Client: The target is a cupin domain-containing protein from Actinomycetes: MTTEIKENSAPAIIFNGLTADSSGEVVQMIPGGANGDGAGIECGTTVLSESEDGRTVTGVWRCEPCDWAPMEIGERAEFFQVLEGSIVLCQDGGEPVEAGVGTSVYTPPGWVGTWRVPTRLRKSFVTFYPSA

The starting design is a 91-residue minibinder: MRRRRSFEDFFFLVILYSIFVLLMRSRVQEVLKKYKKKSPWKVRALREYMEWVFREFERILSRPSDDEEEAFEELMALYQMFQRFIERNFQ

Predicted complex (target, then binder):
């Protein structure tokens, strides 16, 4: 018996972020800046995979255009790649950096800053907790 | 100089909160009755969003009372966000 040849390998999660079925998209309203109408800025999350413990989530996120909003990641890390539009990130104490189509971003745990979406954004992402 | 009626404004803030809680719970019951089998992700998202909204209501009410007008505006905006969330996900 060889219990070490495959430690219960899970299958790969494979999707095309541009064409992924968004029929299960959950639309969220987040607090908005100057371009909000009091009902918040619309964004949507399509979860394509979630680990059994709920600590790793893979999917697609879109966000309507918005002005600067604060972001604190907390203990989560996120890797994402921009598929449509762009997002501008500004780490506290830093300069704004624009991430357009094809750009990948990794925000480590504890990242704090602001962000804005100049044109409607779509990104593929994975969020997870790096330890424990 | 703050107006003398800040205590009365706090009372109205609590009343508004109570009304919003009742309206939100009623709306959620209607939605869950209608959608309990149709979209597990959206039902889960509704429950999580509702909990977030209630935590935000509590945060607003717990804040020092030196700006009751801002608190009124925040409660109104939060309720409007809930209404939009329902409209966008369950219509």
């Amino acid at each position: 018996m060889t219990t070490e040849i495959k430690e219960n390998s899970a299958p790969a999660i494979i999707f095309n972020g541009l064409t992924a079925d968004s029929s299960g998209e959950v639309v969220q309203m987040i607090p908005g800046g100057a371009n909000g109408d009091g009902a918040g800025i619309e964004c949507g999350t399509t979860v394509l995979s979630e680990s059994e413990d709920g600590r790793t989530v893979t999917g697609v996120w879109r966000c309507e255009p918005c002005d600067w909003a604060p972001m604190e990641i907390g203990e989560r890390a996120e890797f994402f790649q921009v598929l449509e539009g762009s997002i501008v990130l500004c780490q506290d104490g830093g300069e704004p950096v624009e991430a357009g189509v094809g750009t990948s971003v990794y925000t480590p745990p504890g990242w704090v800053g602001t962000w804005r979406v100049p044109t409607r954004l779509r990104k593929s992402f994975v969020t997870f907790y790096p330890s424990a | 100089m703050r107006r003398r009626r800040s205590f009365e404004d706090f009372f109205f803030l609590v009343i508004l909160y109570s009304i919003f809680v009742l309206l939100m719970r009623s709306r959620v019951q209607e939605v869950l009755k209608k959608y309990k089998k149709k979209s597990p992700w959206k039902v889960r998202a509704l429950r999580e969003y509702m909990e977030w909204v209630f935590r935000e209501f509590e945060r607003i009410l717990s804040r020092p009372s030196d700006d009751e007008e801002e608190a009124f505006e925040e409660l109104m905006a939060l309720y409007q966000m809930f209404q939009r969330f329902i409209e966008r996900n369950f219509q």

How does it sit on the target?

Consultant: It has no reliably predicted placement. All structures and binding effects here are computed and should not be taken as measurements. Each step is compared with the parent sequence, the best design so far, and only improvements carry forward.

Client: What does the binder substitution A45V do to binding?

Consultant: Neutral, as predicted. Enlarging this helix 2 side chain leaves the placement just as uncertain, so A45 stays.

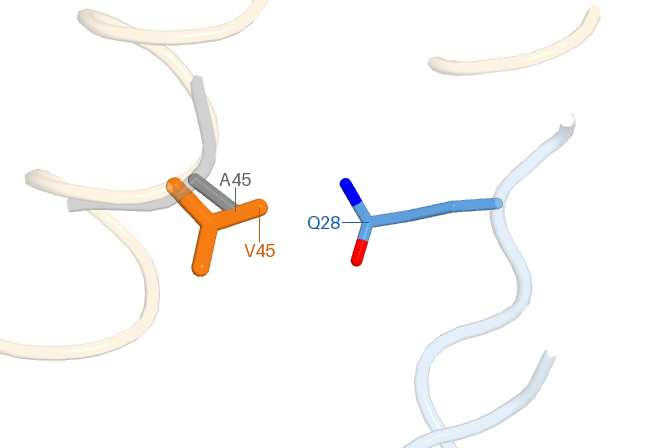
A45V near target Q28, with the old binder laid onto the new pose, the old side chain gray, the new one orange and target residues blue. Dashes in these pictures mark polar contacts in a single prediction; some don't hold up in repeat predictions, and the text doesn't count them.

Client: Does F90Y make the binder less sticky?

Consultant: No, it is predicted to be stickier, and F90Y enters the parent sequence. A pose now emerges, yet the tyrosine, in a loop near the binder's end, makes no lasting target contact. Its contacts don't explain the gain.

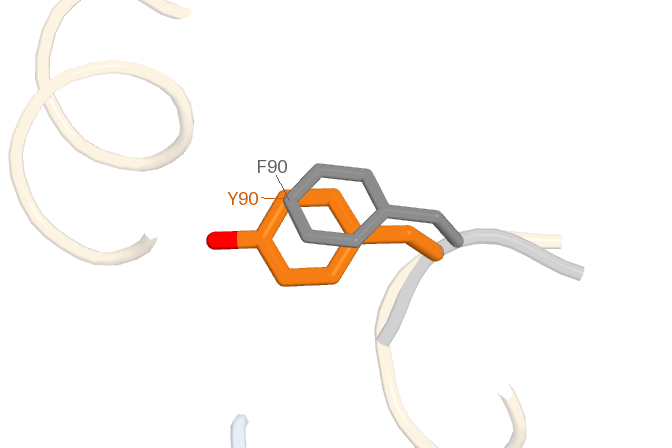
F90Y, with the old binder laid onto the new pose and no target residue close enough to draw.

Client: Does binding get worse or better with W52F and R88W?

Consultant: Much worse, most likely, with no dependable pose. W52 in helix 2 rests on target P31. R88 in helix 3 lies against target V27 and forms a salt bridge with target E42, though close to the target's like-charged R62. Tryptophan cannot keep that bridge, but either substitution could be responsible.

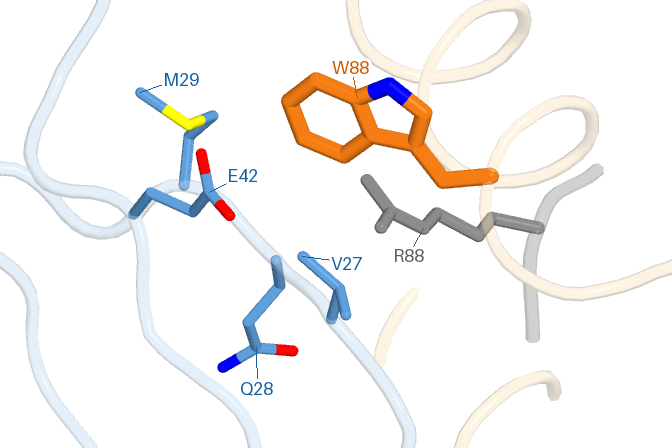
R88W with target V27, Q28, M29 and E42.

Client: What's the effect of R44V?

Consultant: Strongly negative, by prediction. R44 in helix 2 hydrogen-bonds to the backbone of target G54, despite the positive charge of target R76 nearby. Valine is short and has no side-chain donor, which may be why the placement becomes uncertain.

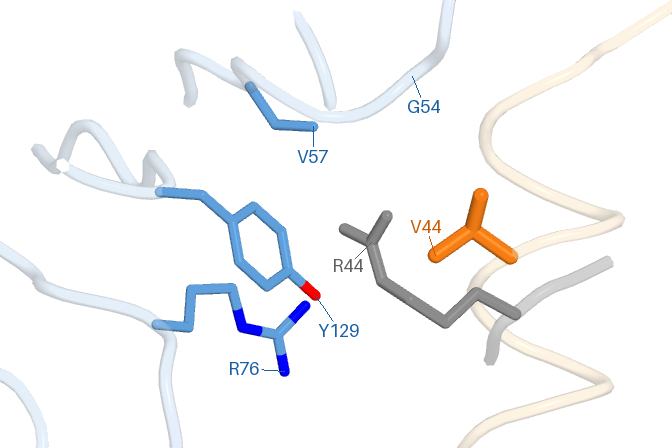
R44V with target G54, V57, R76 and Y129.

Client: Is the M81F variant less sticky?

Consultant: Yes, far less in the predictions, and its pose is unsettled. M81 in helix 3 nestles against target M29. A flexible methionine probably fits there in a way a rigid ring cannot.

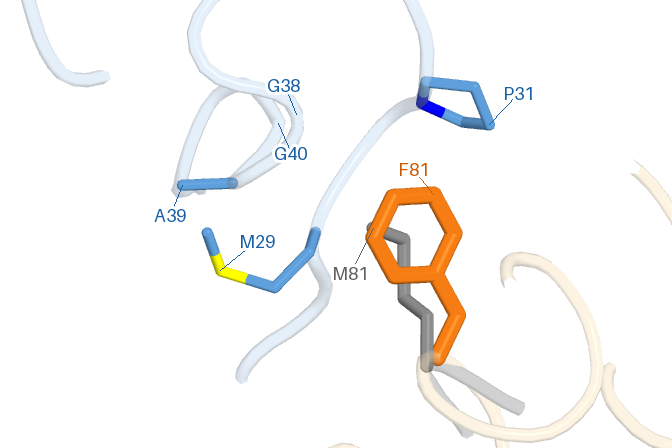
M81F with target M29, P31, G38, A39 and G40.

Client: Worse or better with K42E and R88L?

Consultant: Worse, most likely, again without a clear placement. K42 in helix 2 only grazes target V26, while leucine at 88 gives up the salt bridge to target E42. Both substitutions remove positive charge, and their effects can't be separated here.

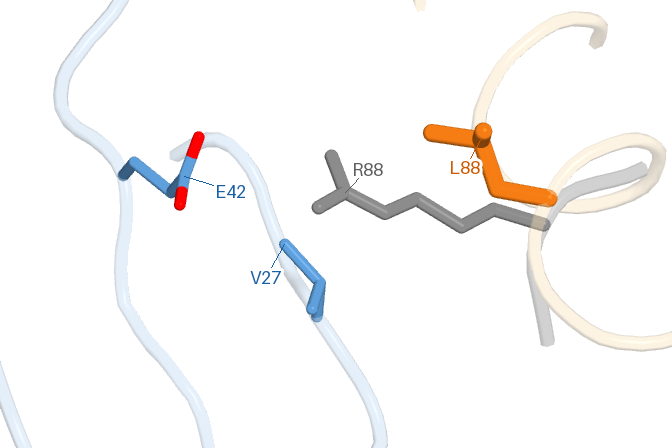
R88L with target V27 and E42, the variant laid onto the earlier design's pose.

Client: How do Y49N and L78F affect binding?

Consultant: Positively, the predictions say, and both join the parent sequence. In helix 2, Y49 leans on target Q28, whereas the smaller asparagine just brushes Q28 and M29. In helix 3, L78 has no persistent contact, but phenylalanine reaches target G38, where the lack of a side chain may let a ring lie close. Binder W52 also gains target M29, while binder E48 loses a salt bridge to target R76. Neither substitution can be credited alone.

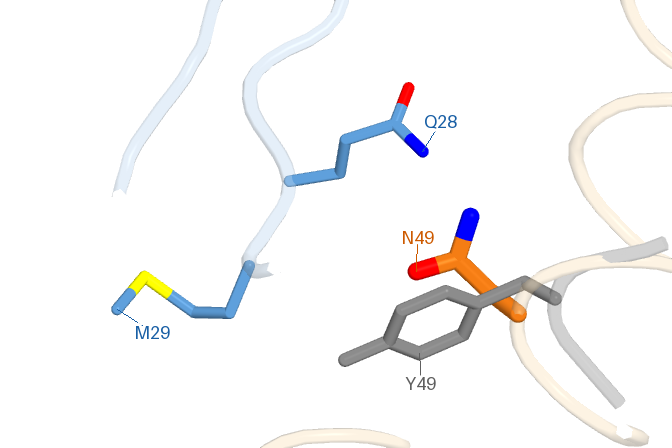
Y49N with target Q28 and M29.

Client: Do R44H and E56L make it less sticky?

Consultant: Yes, far less is expected, and the pose becomes unreliable. R44 now lies against target Y129 as well as bonding to target G54, and histidine may be too short for both. E56 in helix 2 has no regular contact, though its substitution could contribute.

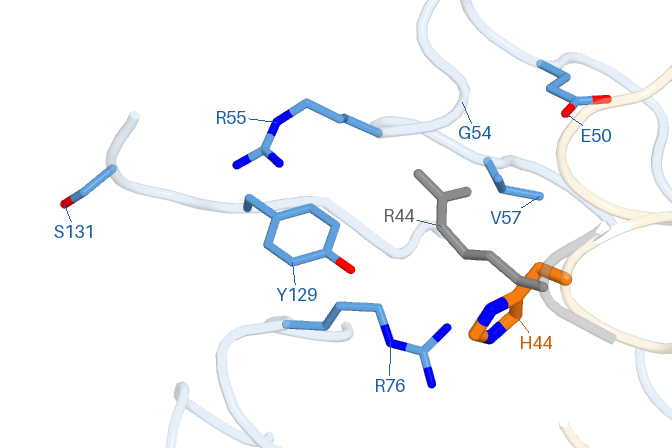
R44H with target E50, G54, R55, V57, R76, Y129 and S131.

Client: Is binding worse or better with W41F and W52F?

Consultant: Most likely neither, so the parent sequence stands. At 41 in helix 2, phenylalanine covers target V26, T45, V47 and V57 as tryptophan does, and keeps the backbone hydrogen bond to target E50. At 52, contact shrinks from target M29, I30, P31 and G40 to P31 alone. New salt bridges, binder E48 to target R76 and binder R88 to target E42, may compensate.

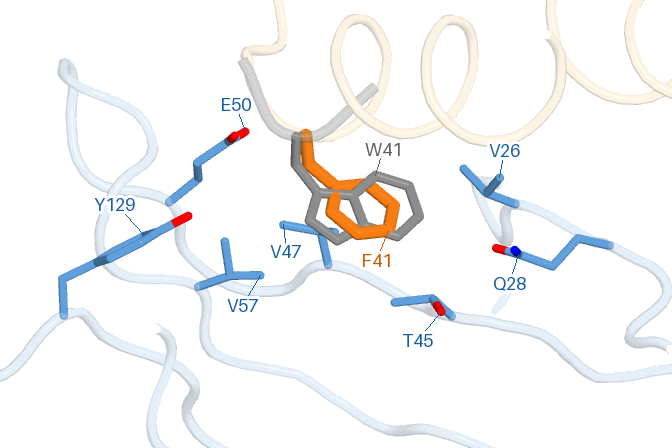
W41F with target V26, Q28, T45, V47, E50, V57 and Y129.

Client: What's the effect of R44M, W52V and R88W together?

Consultant: Negative, as modelled. Methionine loses the bond to target G54 and only skims target R76 and Y129. Valine keeps just target P31, and W88 stays on target V27. Binder E48 gains target R76 and binder F78 gains target P31, apparently too little to offset the losses.

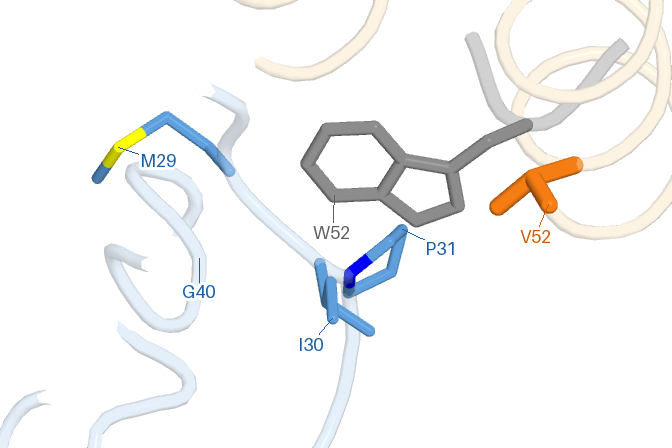
W52V with target M29, I30, P31 and G40.

Client: Does K42E by itself make the binder less sticky?

Consultant: Yes, much less by prediction, with no trustworthy pose. K42 now rests on target V26. Glutamate offers a shorter hydrocarbon stem, and its negative charge may suit this acidic target poorly.

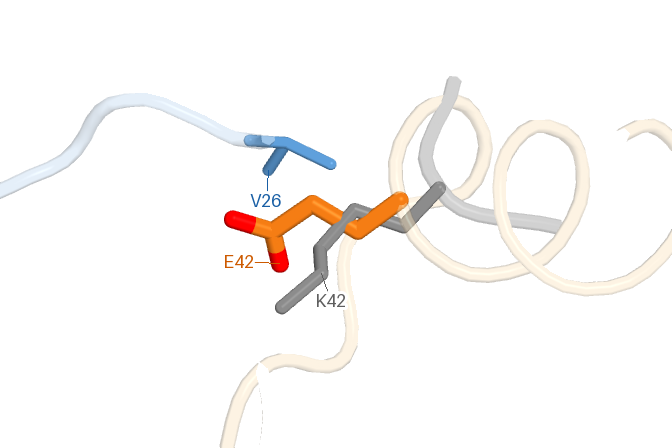
K42E with target V26.

Client: Worse or better with W41L and N49T?

Consultant: Far worse, most likely, and the placement is in doubt. Leucine may not fill the valine-rich target patch under W41. N49 only lightly touches target Q28 and M29, but threonine's branching could disturb the helix, so the cause remains open.

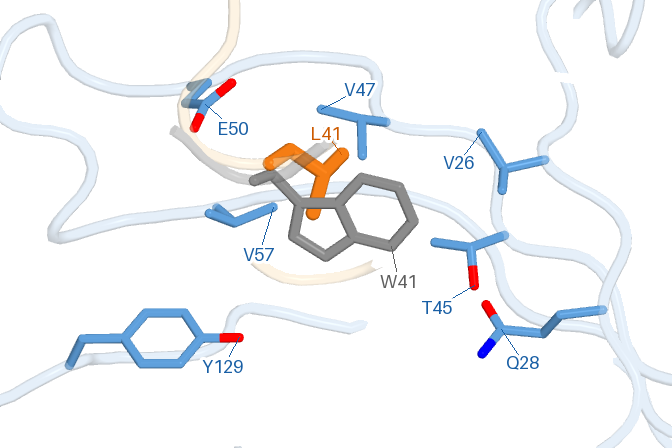
W41L with target V26, Q28, T45, V47, E50, V57 and Y129, the variant laid onto the earlier design's pose.

Client: The effect of E74Q?

Consultant: Neutral, as computed, so E74 stays. Neither side chain at this helix 3 position holds a target contact, which fits its charge mattering little.

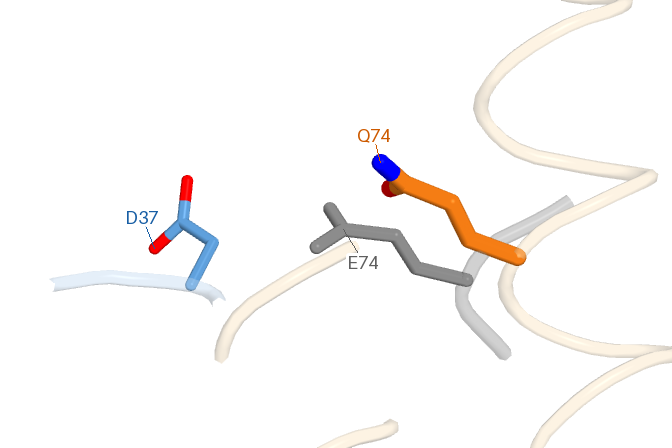
E74Q with target D37.

Client: Is it less sticky with R59Y, E74F and N89Q?

Consultant: Yes, far less is predicted, with no settled pose. R59 in helix 2 and E74 have no lasting contacts. N89 in helix 3 sits against target V26 and hydrogen-bonds to the backbone of target V27. Glutamine's extra carbon could misplace that bond, though the new aromatic rings might also be responsible.

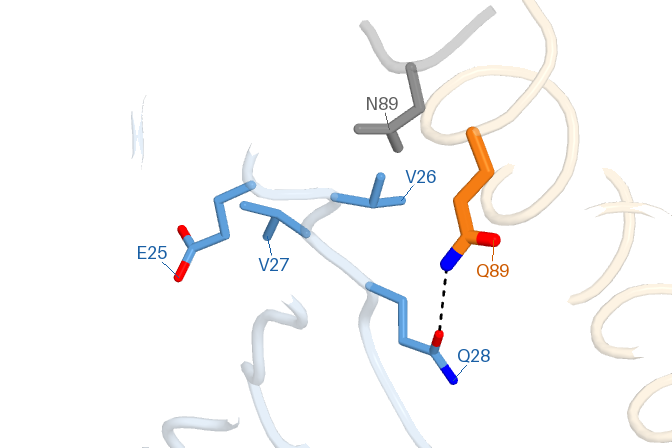
N89Q with target E25, V26, V27 and Q28.

Client: Does binding get worse or better with P40L, W41F and E56R?

Consultant: Worse, most likely. P40 in helix 2 lies against target E50 and G54, while leucine meets target D53 and G54 and makes a backbone hydrogen bond to E50. F41 keeps tryptophan's contacts, and R56 newly grazes target P70. Binder R88 gains its bridge to target E42, but binder W52 loses target M29. These mixed changes don't identify a cause.

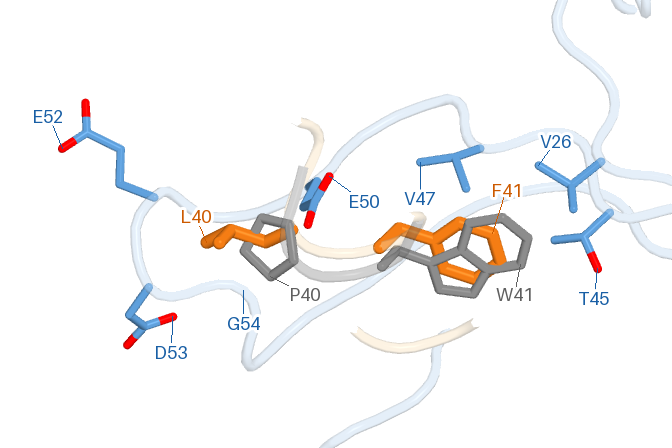
W41F and P40L with target V26, T45, V47, E50, E52, D53 and G54.

Client: What do S39E and F78K do?

Consultant: Their predicted effect is strongly negative, leaving the pose uncertain. S39, in the loop before helix 2, hydrogen-bonds to target E50, which would probably repel a glutamate. Lysine also removes the ring resting on target G38. Either could matter.

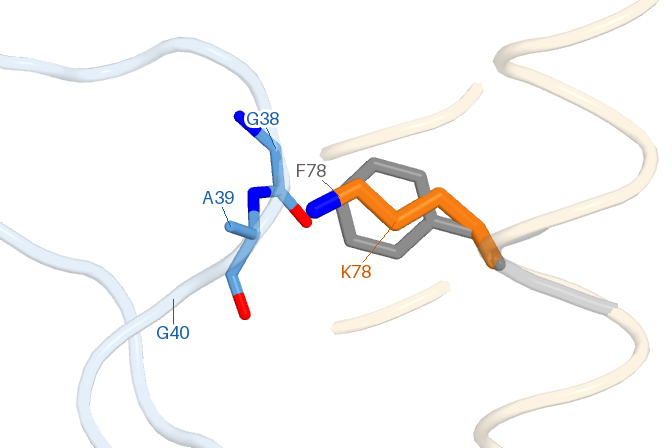
F78K with target G38, A39 and G40, the variant laid onto the earlier design's pose.

Client: Does R44Q make it less sticky?

Consultant: Yes, far less in the predictions, with no reliable placement. Glutamine can donate hydrogen bonds, so polarity alone seems insufficient. Arginine's reach and flat, charged tip probably suit target G54 and Y129, consistent with every replacement tried.

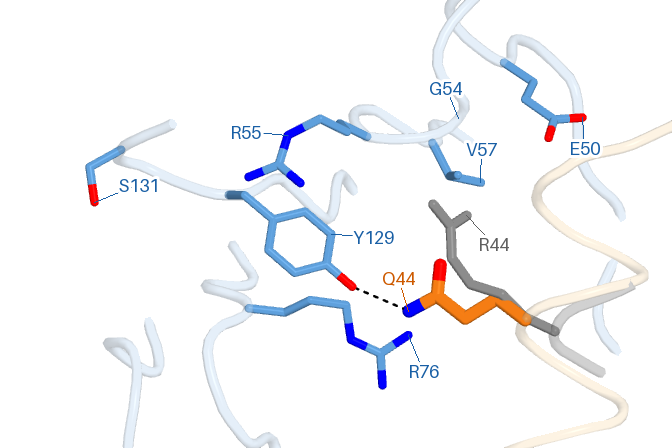
R44Q with target E50, G54, R55, V57, R76, Y129 and S131.

Client: Worse or better with W41E?

Consultant: Much worse, most likely, and no clear pose remains. Swapping the ring for a charge on the target's largely nonpolar V26, T45, V47 and V57 patch, near its acidic E50, is probably costly.

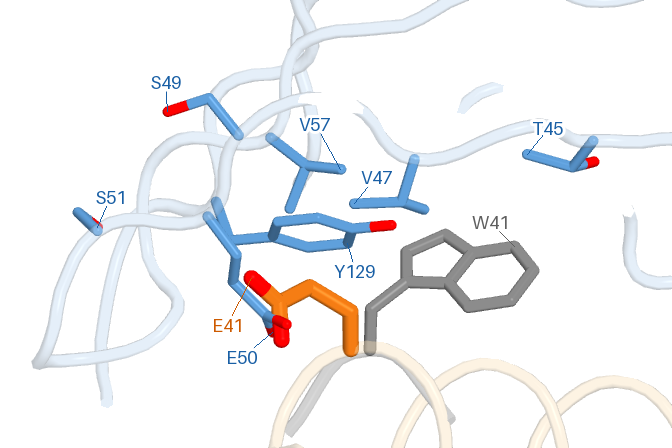
W41E with target T45, V47, S49, E50, S51, V57 and Y129, the variant laid onto the earlier design's pose.

Client: What's the effect of W41F, W52F and F85L?

Consultant: Strongly positive, by prediction, and all three are kept. F41 and F52 preserve all the tryptophans' contacts. In helix 3, F85 lies on target Q28, whereas leucine lies on target V27. Binder A45 now meets target Q28, binder E48 hydrogen-bonds to it, and binder N49 bonds to the backbone of target V27. Since W41F with W52F is neutral on the same parent sequence, F85L makes the difference in this combination, perhaps by letting helix 2 settle closer to the target strand.

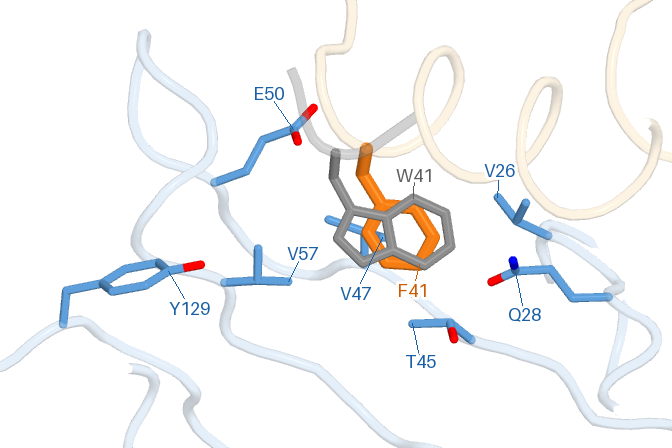
W41F with target V26, Q28, T45, V47, E50, V57 and Y129.

Client: Which design is best overall?

Consultant: That last one, with W41F, Y49N, W52F, L78F, F85L and F90Y. It has a confident modelled interface and is predicted to bind far better than the start: MRRRRSFEDFFFLVILYSIFVLLMRSRVQEVLKKYKKKSPFKVRALRENMEFVFREFERILSRPSDDEEEAFEELMAFYQMFQRLIERNYQ

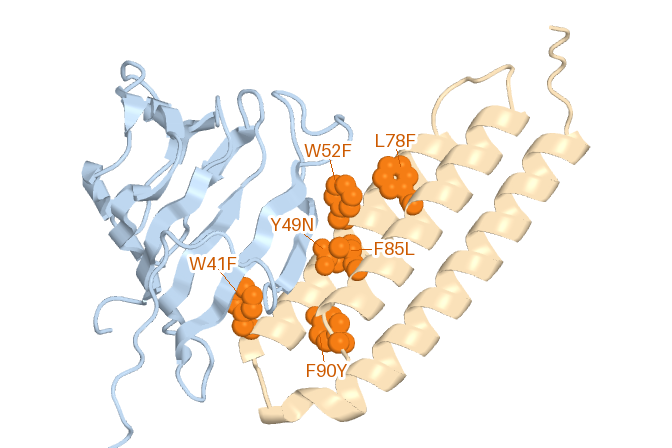
The final complex, with the target pale blue, the binder pale orange and side chains that differ from the start as orange spheres.

Client: So what does this target want from a binder?

Consultant: The predictions favor two helices along the target strand from V26 to I30. They favor aromatic rings at binder 41, on the valine-rich patch, and at 52, over target M29 to P31, with flexible M81 on target M29 and leucine at 85 on target V27. Around these, binder N49 and N89 bond to the strand's backbone and binder E48 to target Q28. Binder R88 bonds to the backbone of target S22, K42 rests on target V26, and S39, P40 and R44 hold the target loop from E50 to G54.

They disfavor glutamate at binder 41 or 42, replacing R44, and phenylalanine at 81 or, alongside F41 and F52, at 85. Replacing S39, P40, R88 or N89 also looks risky, though that evidence comes only from combined substitutions.